Biochemist: The target is a bacterial ABM domain-containing protein.

Target sequence: MLLQIYFKVSDENGRAFEEMFRDVYVPAMQVQEGYIGSRLLRLFSPEMHSEISARNTEFNYQMNLVFDTEENRRNWAASDEHSVAFPKAQALAEDVAWRAYDVAEEDSFK

Starting minibinder sequence: QIEVTAEQRRIALAAAVEVNRIAKEKGSTTGEEFRRLMRERLRARGLSEELQDYLADDIVEIQRAAWEKNPGLIGFSFVD

Co-folded model of the target and the binder:
């Protein structure tokens, strides 16, 4: 399963947010049963979005979190590590939203 | 002002997880008690007094703000 978490982060907090993900959020998830992997994504500039006709969004950062099951993702959300990590991410952001997905189909991308 | 290394952030994470667990077992805590427990664990891990004060104050503020926004988020209550 995939959880997408969208963050609105001010430009002055961008470096701190990226460091927090690497040093706090990732280690907090790595001890969880069923954690597969994650990515922190930074939105392209408005200029790049215009060139590719992409829709704009205020969410300039996105976490993609991959767990083997929704049950294990819920266990992560209820964990002691999450109760430290998520407040730190939230404190650096002006807004947070999310969507959860089942993986309907997947191709090999190596 | 105060520079925190990646290793010091990981140390602070581990300490905060322990203190959160203690607070959850009790159901509640105060900002002063949370801060004191944080400083004890950071000192035991060899951090300077300046870093103990900075990181403990920082995490107490963050945890309190998270609890005020969503009381269920951290698993315990601040009672002060």

Structural biologist: Every structure and outcome here is computed, with no experimental confirmation.

Biochemist: The first step changes binder arginine 9 to threonine. In helix 1, the arginine forms salt bridges with target Glu19 and Asp23, though it also lies near target Arg22. Is this edit expected to increase affinity?

Structural biologist: No, a decrease is expected. Thr9 touches only Asp23. Losing both salt bridges probably costs more than relieving any repulsion from Arg22 saves.

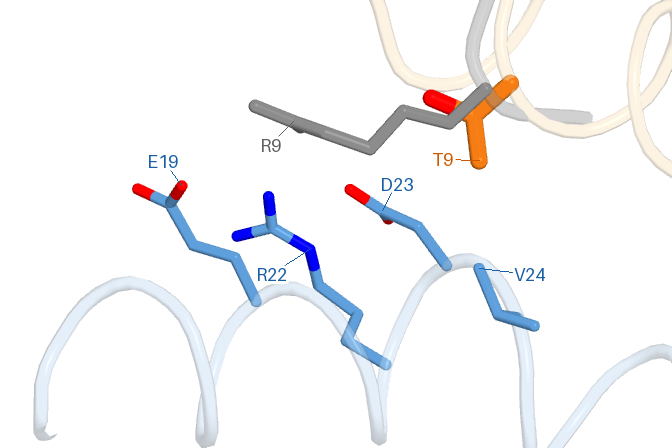
Arginine 9 to threonine near target Glu19, Arg22 and Asp23, with the old side chain gray, the new one orange and target residues blue. In every panel, a dashed line is a polar contact in that particular model; the description keeps to bonds found in a majority of the models.

Biochemist: Binder Ala66, in helix 3, rests against target Pro87. Say whether alanine 66 to tyrosine hurts or helps binding.

Structural biologist: It hurts badly in the prediction. Tyr66 reaches target Phe86, Pro87 and Gln90, but binder Leu73 loses Phe86 and binder Leu13 loses target Val24. The ring seems to disrupt existing packing.

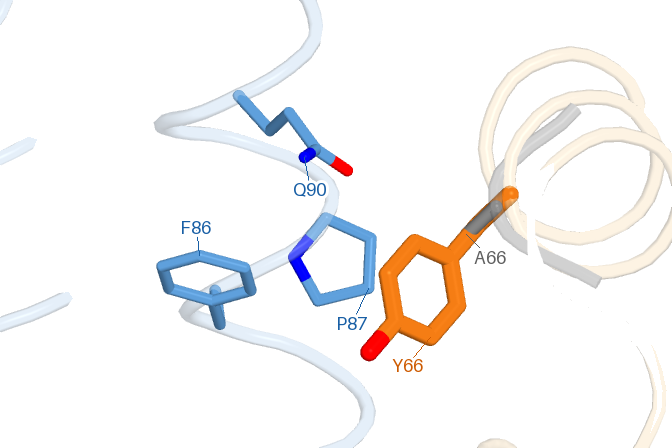
Alanine 66 to tyrosine, with target Phe86, Pro87 and Gln90.

Biochemist: Back at the binder's salt bridges to Glu19 and Asp23, is the interaction likely to be reinforced by arginine 9 to tyrosine?

Structural biologist: No, it is likely to be severely undermined. The variant cannot be placed reliably on the target, so I can only infer that a neutral ring is a poor substitute for the charge.

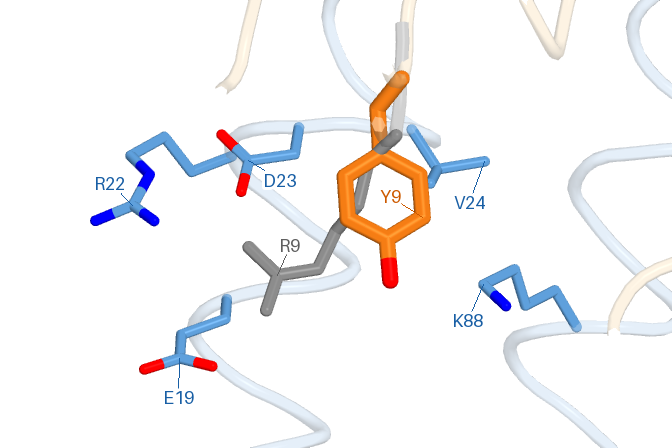
Arginine 9 to tyrosine, with target Glu19, Arg22 and Asp23.

Biochemist: Binder Asn20, in helix 1, hydrogen bonds to target Ser83. Any binding benefit from asparagine 20 to histidine?

Structural biologist: No predicted benefit or harm. His20 lies against target Asp80, Ser83 and Val84, and binder Leu73 gains a backbone hydrogen bond to Ser83. Those gains may be offset by losing the asparagine's bond and binder Val17's contact with Asp80. The parent sequence stays.

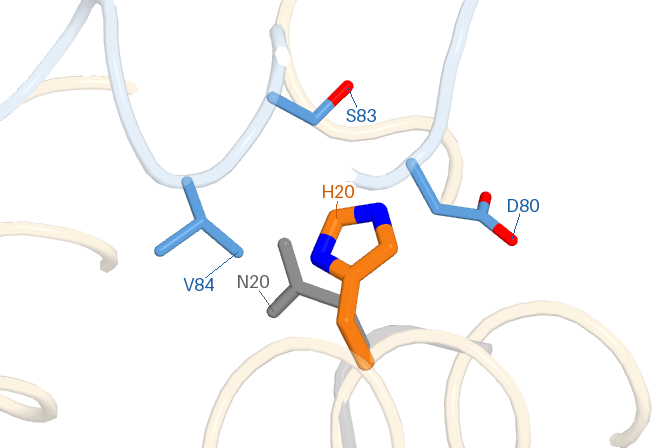
Asparagine 20 to histidine, with target Asp80, Ser83 and Val84.

Biochemist: Is asparagine 20 to phenylalanine, replacing that same partner of target Ser83, expected to increase affinity?

Structural biologist: No, a large decrease is expected. Phe20 meets the same three target residues as histidine, but binder Leu73 gains no hydrogen bond and loses target Phe86. A larger, nonpolar ring may fit poorly beside Asp80 and Ser83.

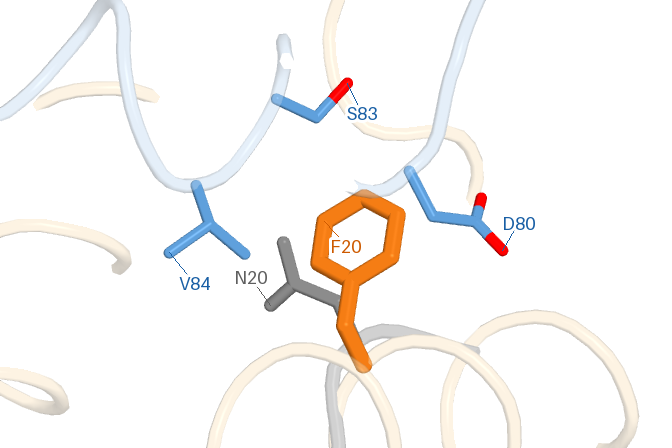
Asparagine 20 to phenylalanine, with target Asp80, Ser83 and Val84.

Biochemist: Say whether arginine 9 to methionine, again at the binder residue pairing with Glu19 and Asp23, hurts or helps.

Structural biologist: It is predicted to hurt greatly. Met9 contacts target Asp23 and Val24 but cannot form salt bridges. Small, aromatic and flexible neutral replacements all lose ground, suggesting that the positive charge matters.

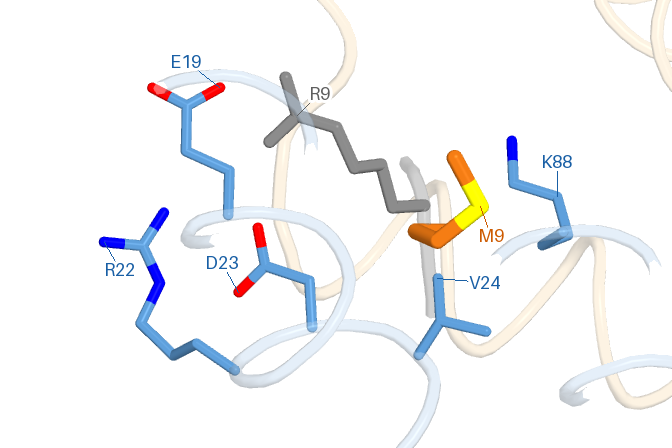
Arginine 9 to methionine, with target Glu19, Asp23 and Val24.

Biochemist: Binder Ala16, in helix 1, sits against target Val84. Is the interaction likely to be reinforced by alanine 16 to methionine?

Structural biologist: No, it is likely to be much weaker, and no dependable bound arrangement emerges. Perhaps the helix runs too close to Val84 to admit a long side chain.

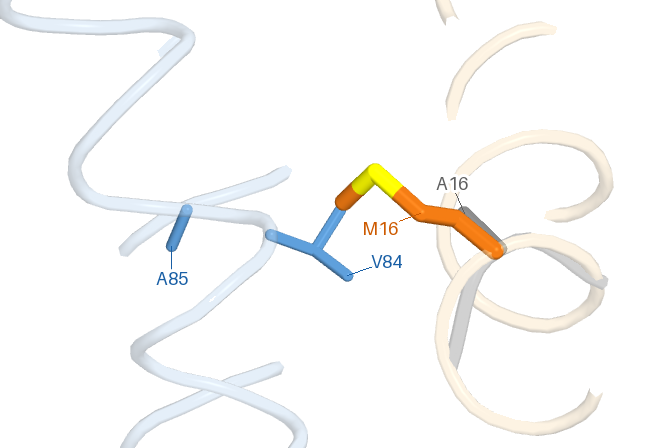
Alanine 16 to methionine, overlaid on the parent's pose, with target Val84 and Ala85.

Biochemist: Early in helix 1, binder Ala6 just grazes target Asp23. Any binding benefit from alanine 6 to asparagine?

Structural biologist: None, it is a major predicted liability. Asn6 settles against Asp23, while binder Arg9 loses its salt bridge there and binder Leu13 loses target Ala28. The new contact may displace more valuable ones.

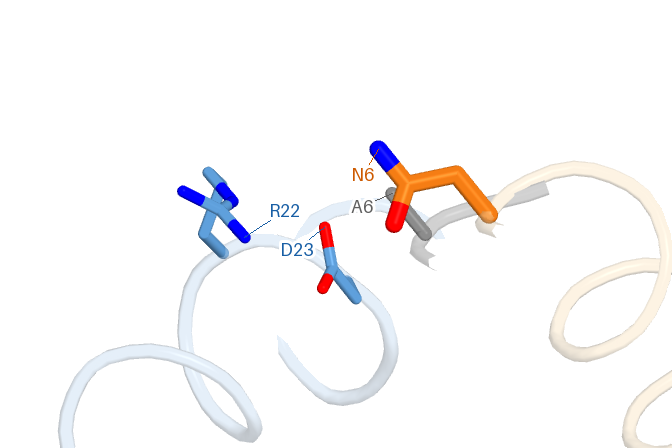
Alanine 6 to asparagine, with target Arg22 and Asp23.

Biochemist: Leu73, in a binder loop, leans on target Phe86. Is leucine 73 to methionine expected to increase affinity?

Structural biologist: No, essentially no change is expected. Met73 keeps the contact, so either hydrophobic side chain seems adequate against the ring. Leucine stays.

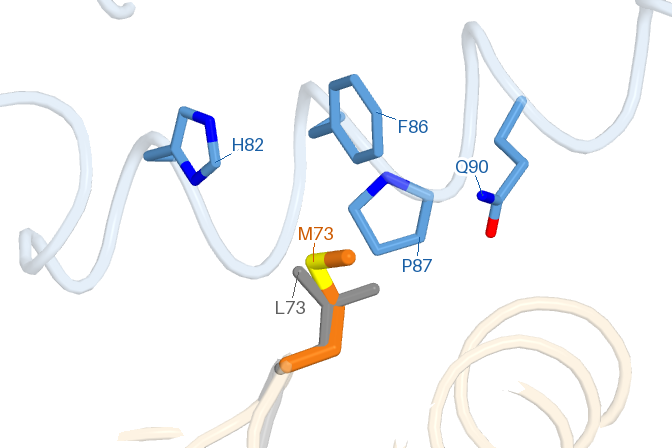
Leucine 73 to methionine, with target Phe86 and Pro87.

Biochemist: Binder Lys24, in helix 1, makes a salt bridge with target Asp80. Say whether lysine 24 to glutamate hurts or helps.

Structural biologist: It hurts severely in the prediction, which leaves the binder's position uncertain. Reversing the charge presumably turns attraction to Asp80 into repulsion.

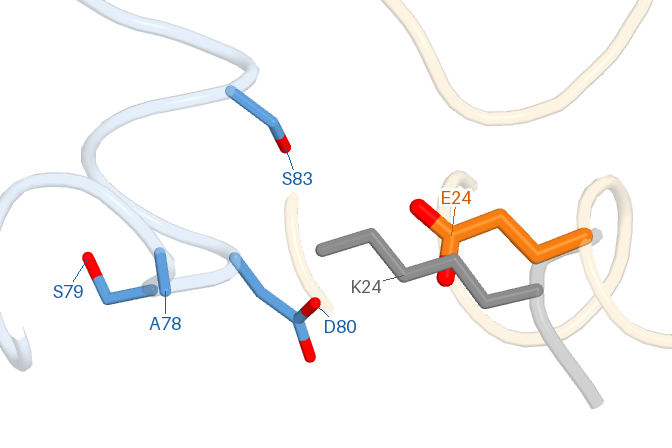
Lysine 24 to glutamate, with target Asp80 and Ser83.

Biochemist: Binder Leu13, in helix 1, nestles against target Val24, Ala28 and Val84. Is the interaction likely to be reinforced by leucine 13 to phenylalanine?

Structural biologist: Yes, likely reinforced. Phe13 keeps all three partners and adds target Glu81 and Ala85, while binder Asn20 now touches Val84. The ring probably fills this largely hydrophobic patch more completely. This variant becomes the parent sequence.

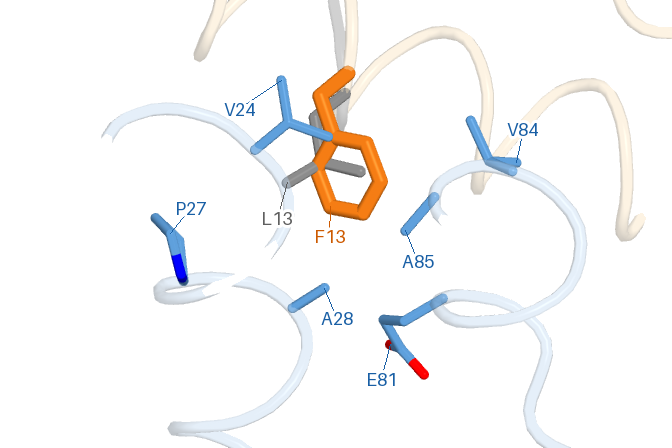
Leucine 13 to phenylalanine, with target Val24, Ala28, Glu81, Val84 and Ala85.

Biochemist: With Phe13 in place, any binding benefit from alanine 66 to tyrosine, where the binder meets target Pro87?

Structural biologist: None, it is a predicted liability. Tyr66 contacts target Phe86 and Pro87, and binder Leu73 loses both. On either background, the tyrosine appears to compete with the loop for the same surface.

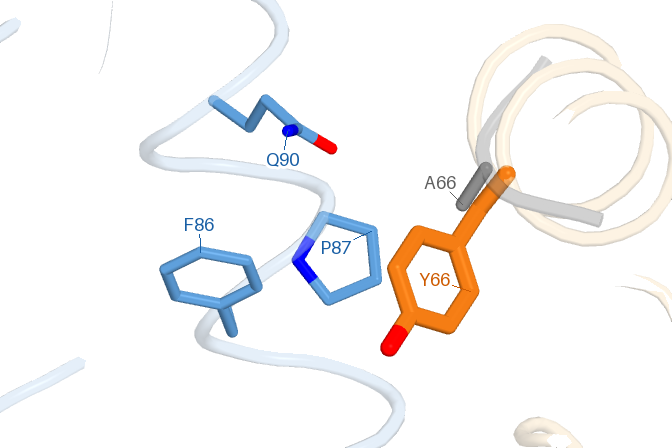
Alanine 66 to tyrosine, with target Phe86 and Pro87.

Biochemist: Binder Asp53, in helix 3, has no stable contact with the target. Is aspartate 53 to asparagine expected to increase affinity?

Structural biologist: No, it is expected to stay about level. Asn53 finds no partner either, so this charge probably matters little to the interface. Aspartate stays.

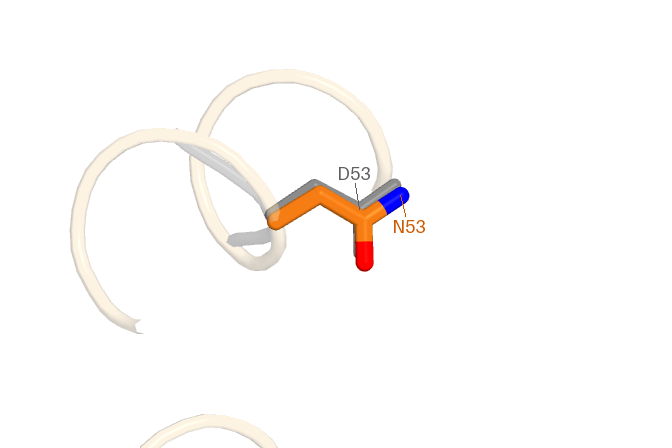
Aspartate 53 to asparagine, with no target residue near enough to show.

Biochemist: Binder Lys26, in helix 1, also lacks a lasting target contact. Say whether lysine 26 to alanine hurts or helps.

Structural biologist: Neither, according to the prediction. Ala26 likewise stays clear of the target, so there seems to be nothing to gain or lose. The edit is dropped.

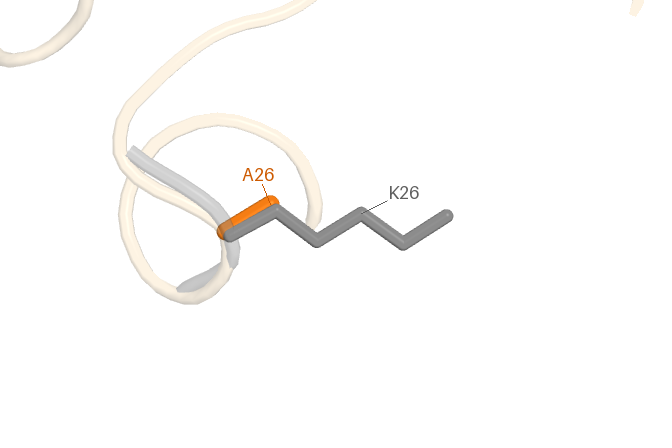
Lysine 26 to alanine, with no target residue near enough to show.

Biochemist: Binder Ala6 now brushes target Arg22 and Asp23. Is the interaction likely to be reinforced by alanine 6 to tyrosine?

Structural biologist: No, likely undermined. Tyr6 lies against Asp23 and binder Arg10 picks up target Pro27, but three salt bridges disappear: binder Arg9, Arg10 and Asp58 part from target Glu19, Asp23 and Lys88, respectively. As with asparagine, added bulk may unsettle the charge pairs.

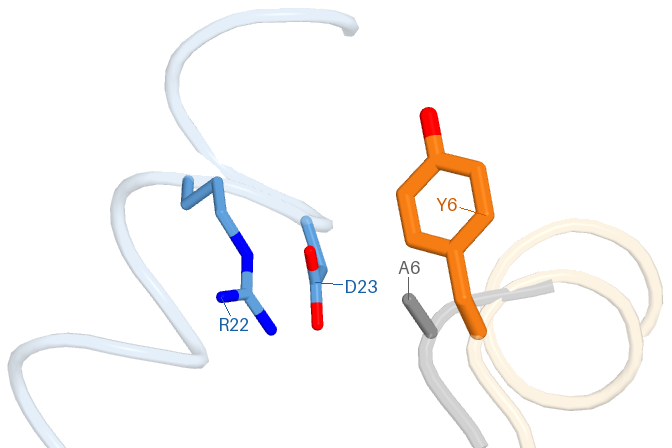
Alanine 6 to tyrosine, with target Arg22 and Asp23.

Biochemist: Returning to the binder's salt bridge with target Asp80, any binding benefit from lysine 24 to arginine?

Structural biologist: No benefit and no harm are predicted. Arg24 keeps the bridge and adds a hydrogen bond to the backbone of target Ala78. Given the glutamate result, positive charge seems to be what counts. Lysine stays.

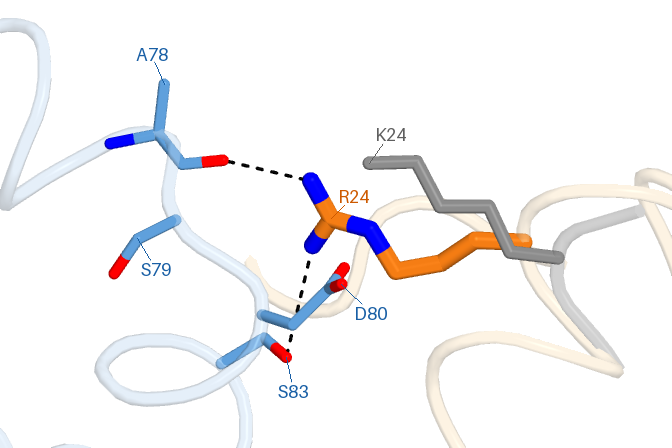
Lysine 24 to arginine, with target Ala78 and Asp80.

Biochemist: In the current parent sequence, Asn20 hydrogen bonds to target Ser83 and touches Val84. Is asparagine 20 to histidine expected to increase affinity here?

Structural biologist: Yes, an increase is expected, and this becomes the parent sequence. His20 covers target Asp80, Ser83 and Val84, and binder Leu73 gains its backbone hydrogen bond to Ser83, although binder Ala16 loses Val84 and Val17 loses Asp80. The same edit was neutral alongside Leu13, so its value may depend on Phe13. The contacts are too similar to explain why.

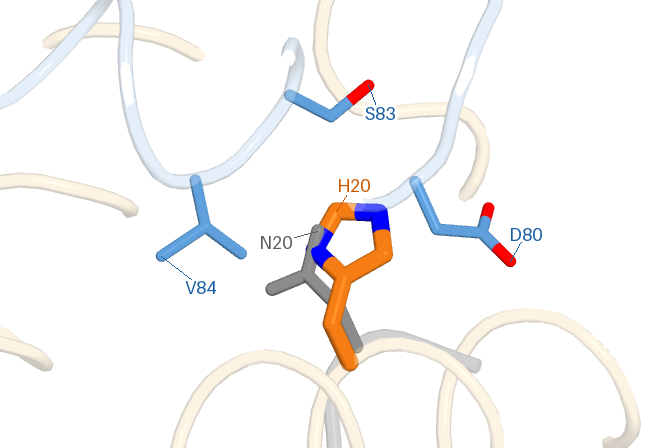
Asparagine 20 to histidine, with target Asp80, Ser83 and Val84.

Biochemist: Binder Phe13 spans target Val24, Ala28, Glu81, Val84 and Ala85. Say whether phenylalanine 13 to asparagine hurts or helps.

Structural biologist: It hurts predicted binding. Asn13 retains only Val24, and in helix 3, binder Asp58 loses target Lys88 and Ile62 loses target Ala91. A small polar side chain probably leaves the patch underfilled and loosens the wider fit.

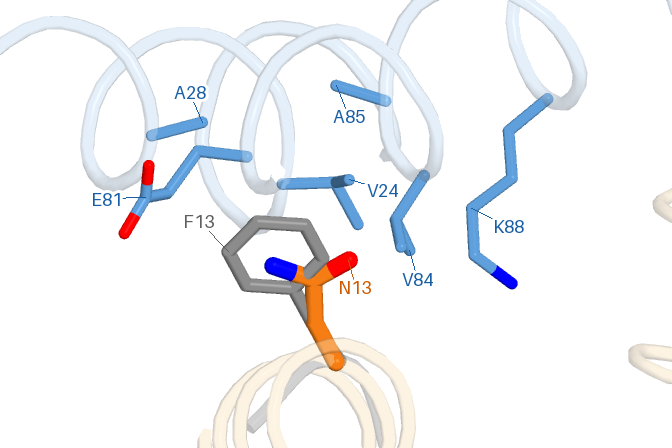
Phenylalanine 13 to asparagine, with target Val24, Ala28, Glu81, Val84 and Ala85.

Biochemist: Binder Lys26 still has no consistent target partner. With His20 present, is the interaction likely to be reinforced by lysine 26 to alanine?

Structural biologist: No, likely left as is. Ala26 again makes no stable contact, as fits a position outside the interface, and the parent sequence is kept.

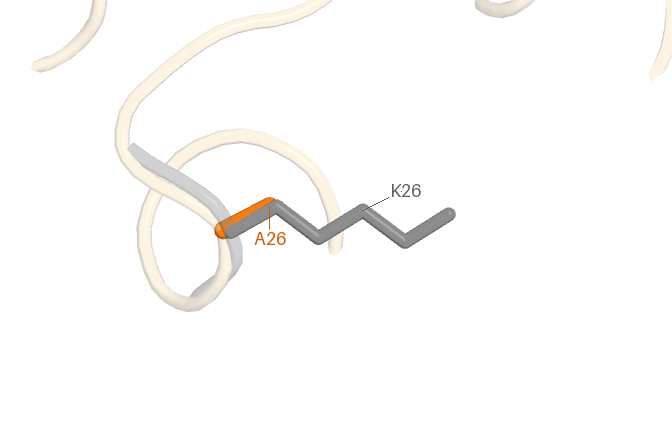
Lysine 26 to alanine, with no target residue within drawing range.

Biochemist: Which design comes out best overall?

Structural biologist: The one carrying leucine 13 to phenylalanine and asparagine 20 to histidine. It is predicted to bind far better than the start, with a confidently modelled interface.

Final sequence: QIEVTAEQRRIAFAAAVEVHRIAKEKGSTTGEEFRRLMRERLRARGLSEELQDYLADDIVEIQRAAWEKNPGLIGFSFVD

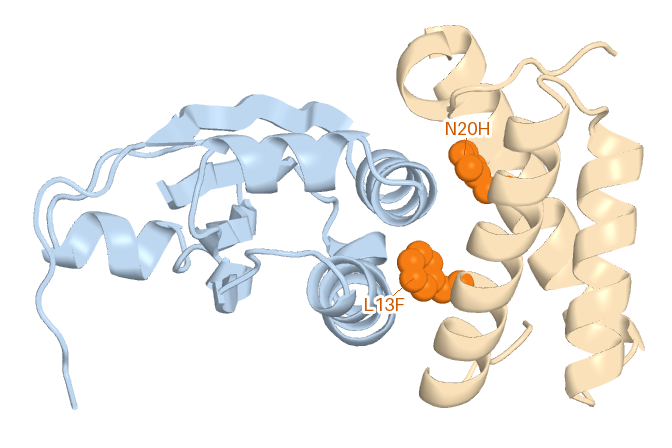
The final complex, with the target pale blue, the binder pale orange and the changed side chains as orange spheres.

Biochemist: So what does this target want from a binder?

Structural biologist: The predictions favor a hydrophobic center flanked by complementary charges on helix 1. Binder position 13 does best with an aromatic ring over target Val24, Ala28, Val84 and Ala85. With that in place, histidine suits position 20, beside target Asp80 and Ser83. Position 9 favors arginine for target Glu19 and Asp23, and position 24 takes lysine or arginine for Asp80. Binder Arg10 and Arg21 add salt bridges, though neither is varied here.

Also unvaried are binder Asp58, which pairs with target Lys88, Ile62, which lies against Pro87 and Ala91, and Gln63, which hydrogen bonds to the Ser83 backbone. In the loop, position 73 accepts leucine or methionine against target Phe86.

The predictions favor keeping the small alanines at binder positions 6, 16 and 66, since extra contacts can cost existing ones. They argue against a neutral residue at 9, a small polar one at 13, phenylalanine at 20 and a negative charge at 24.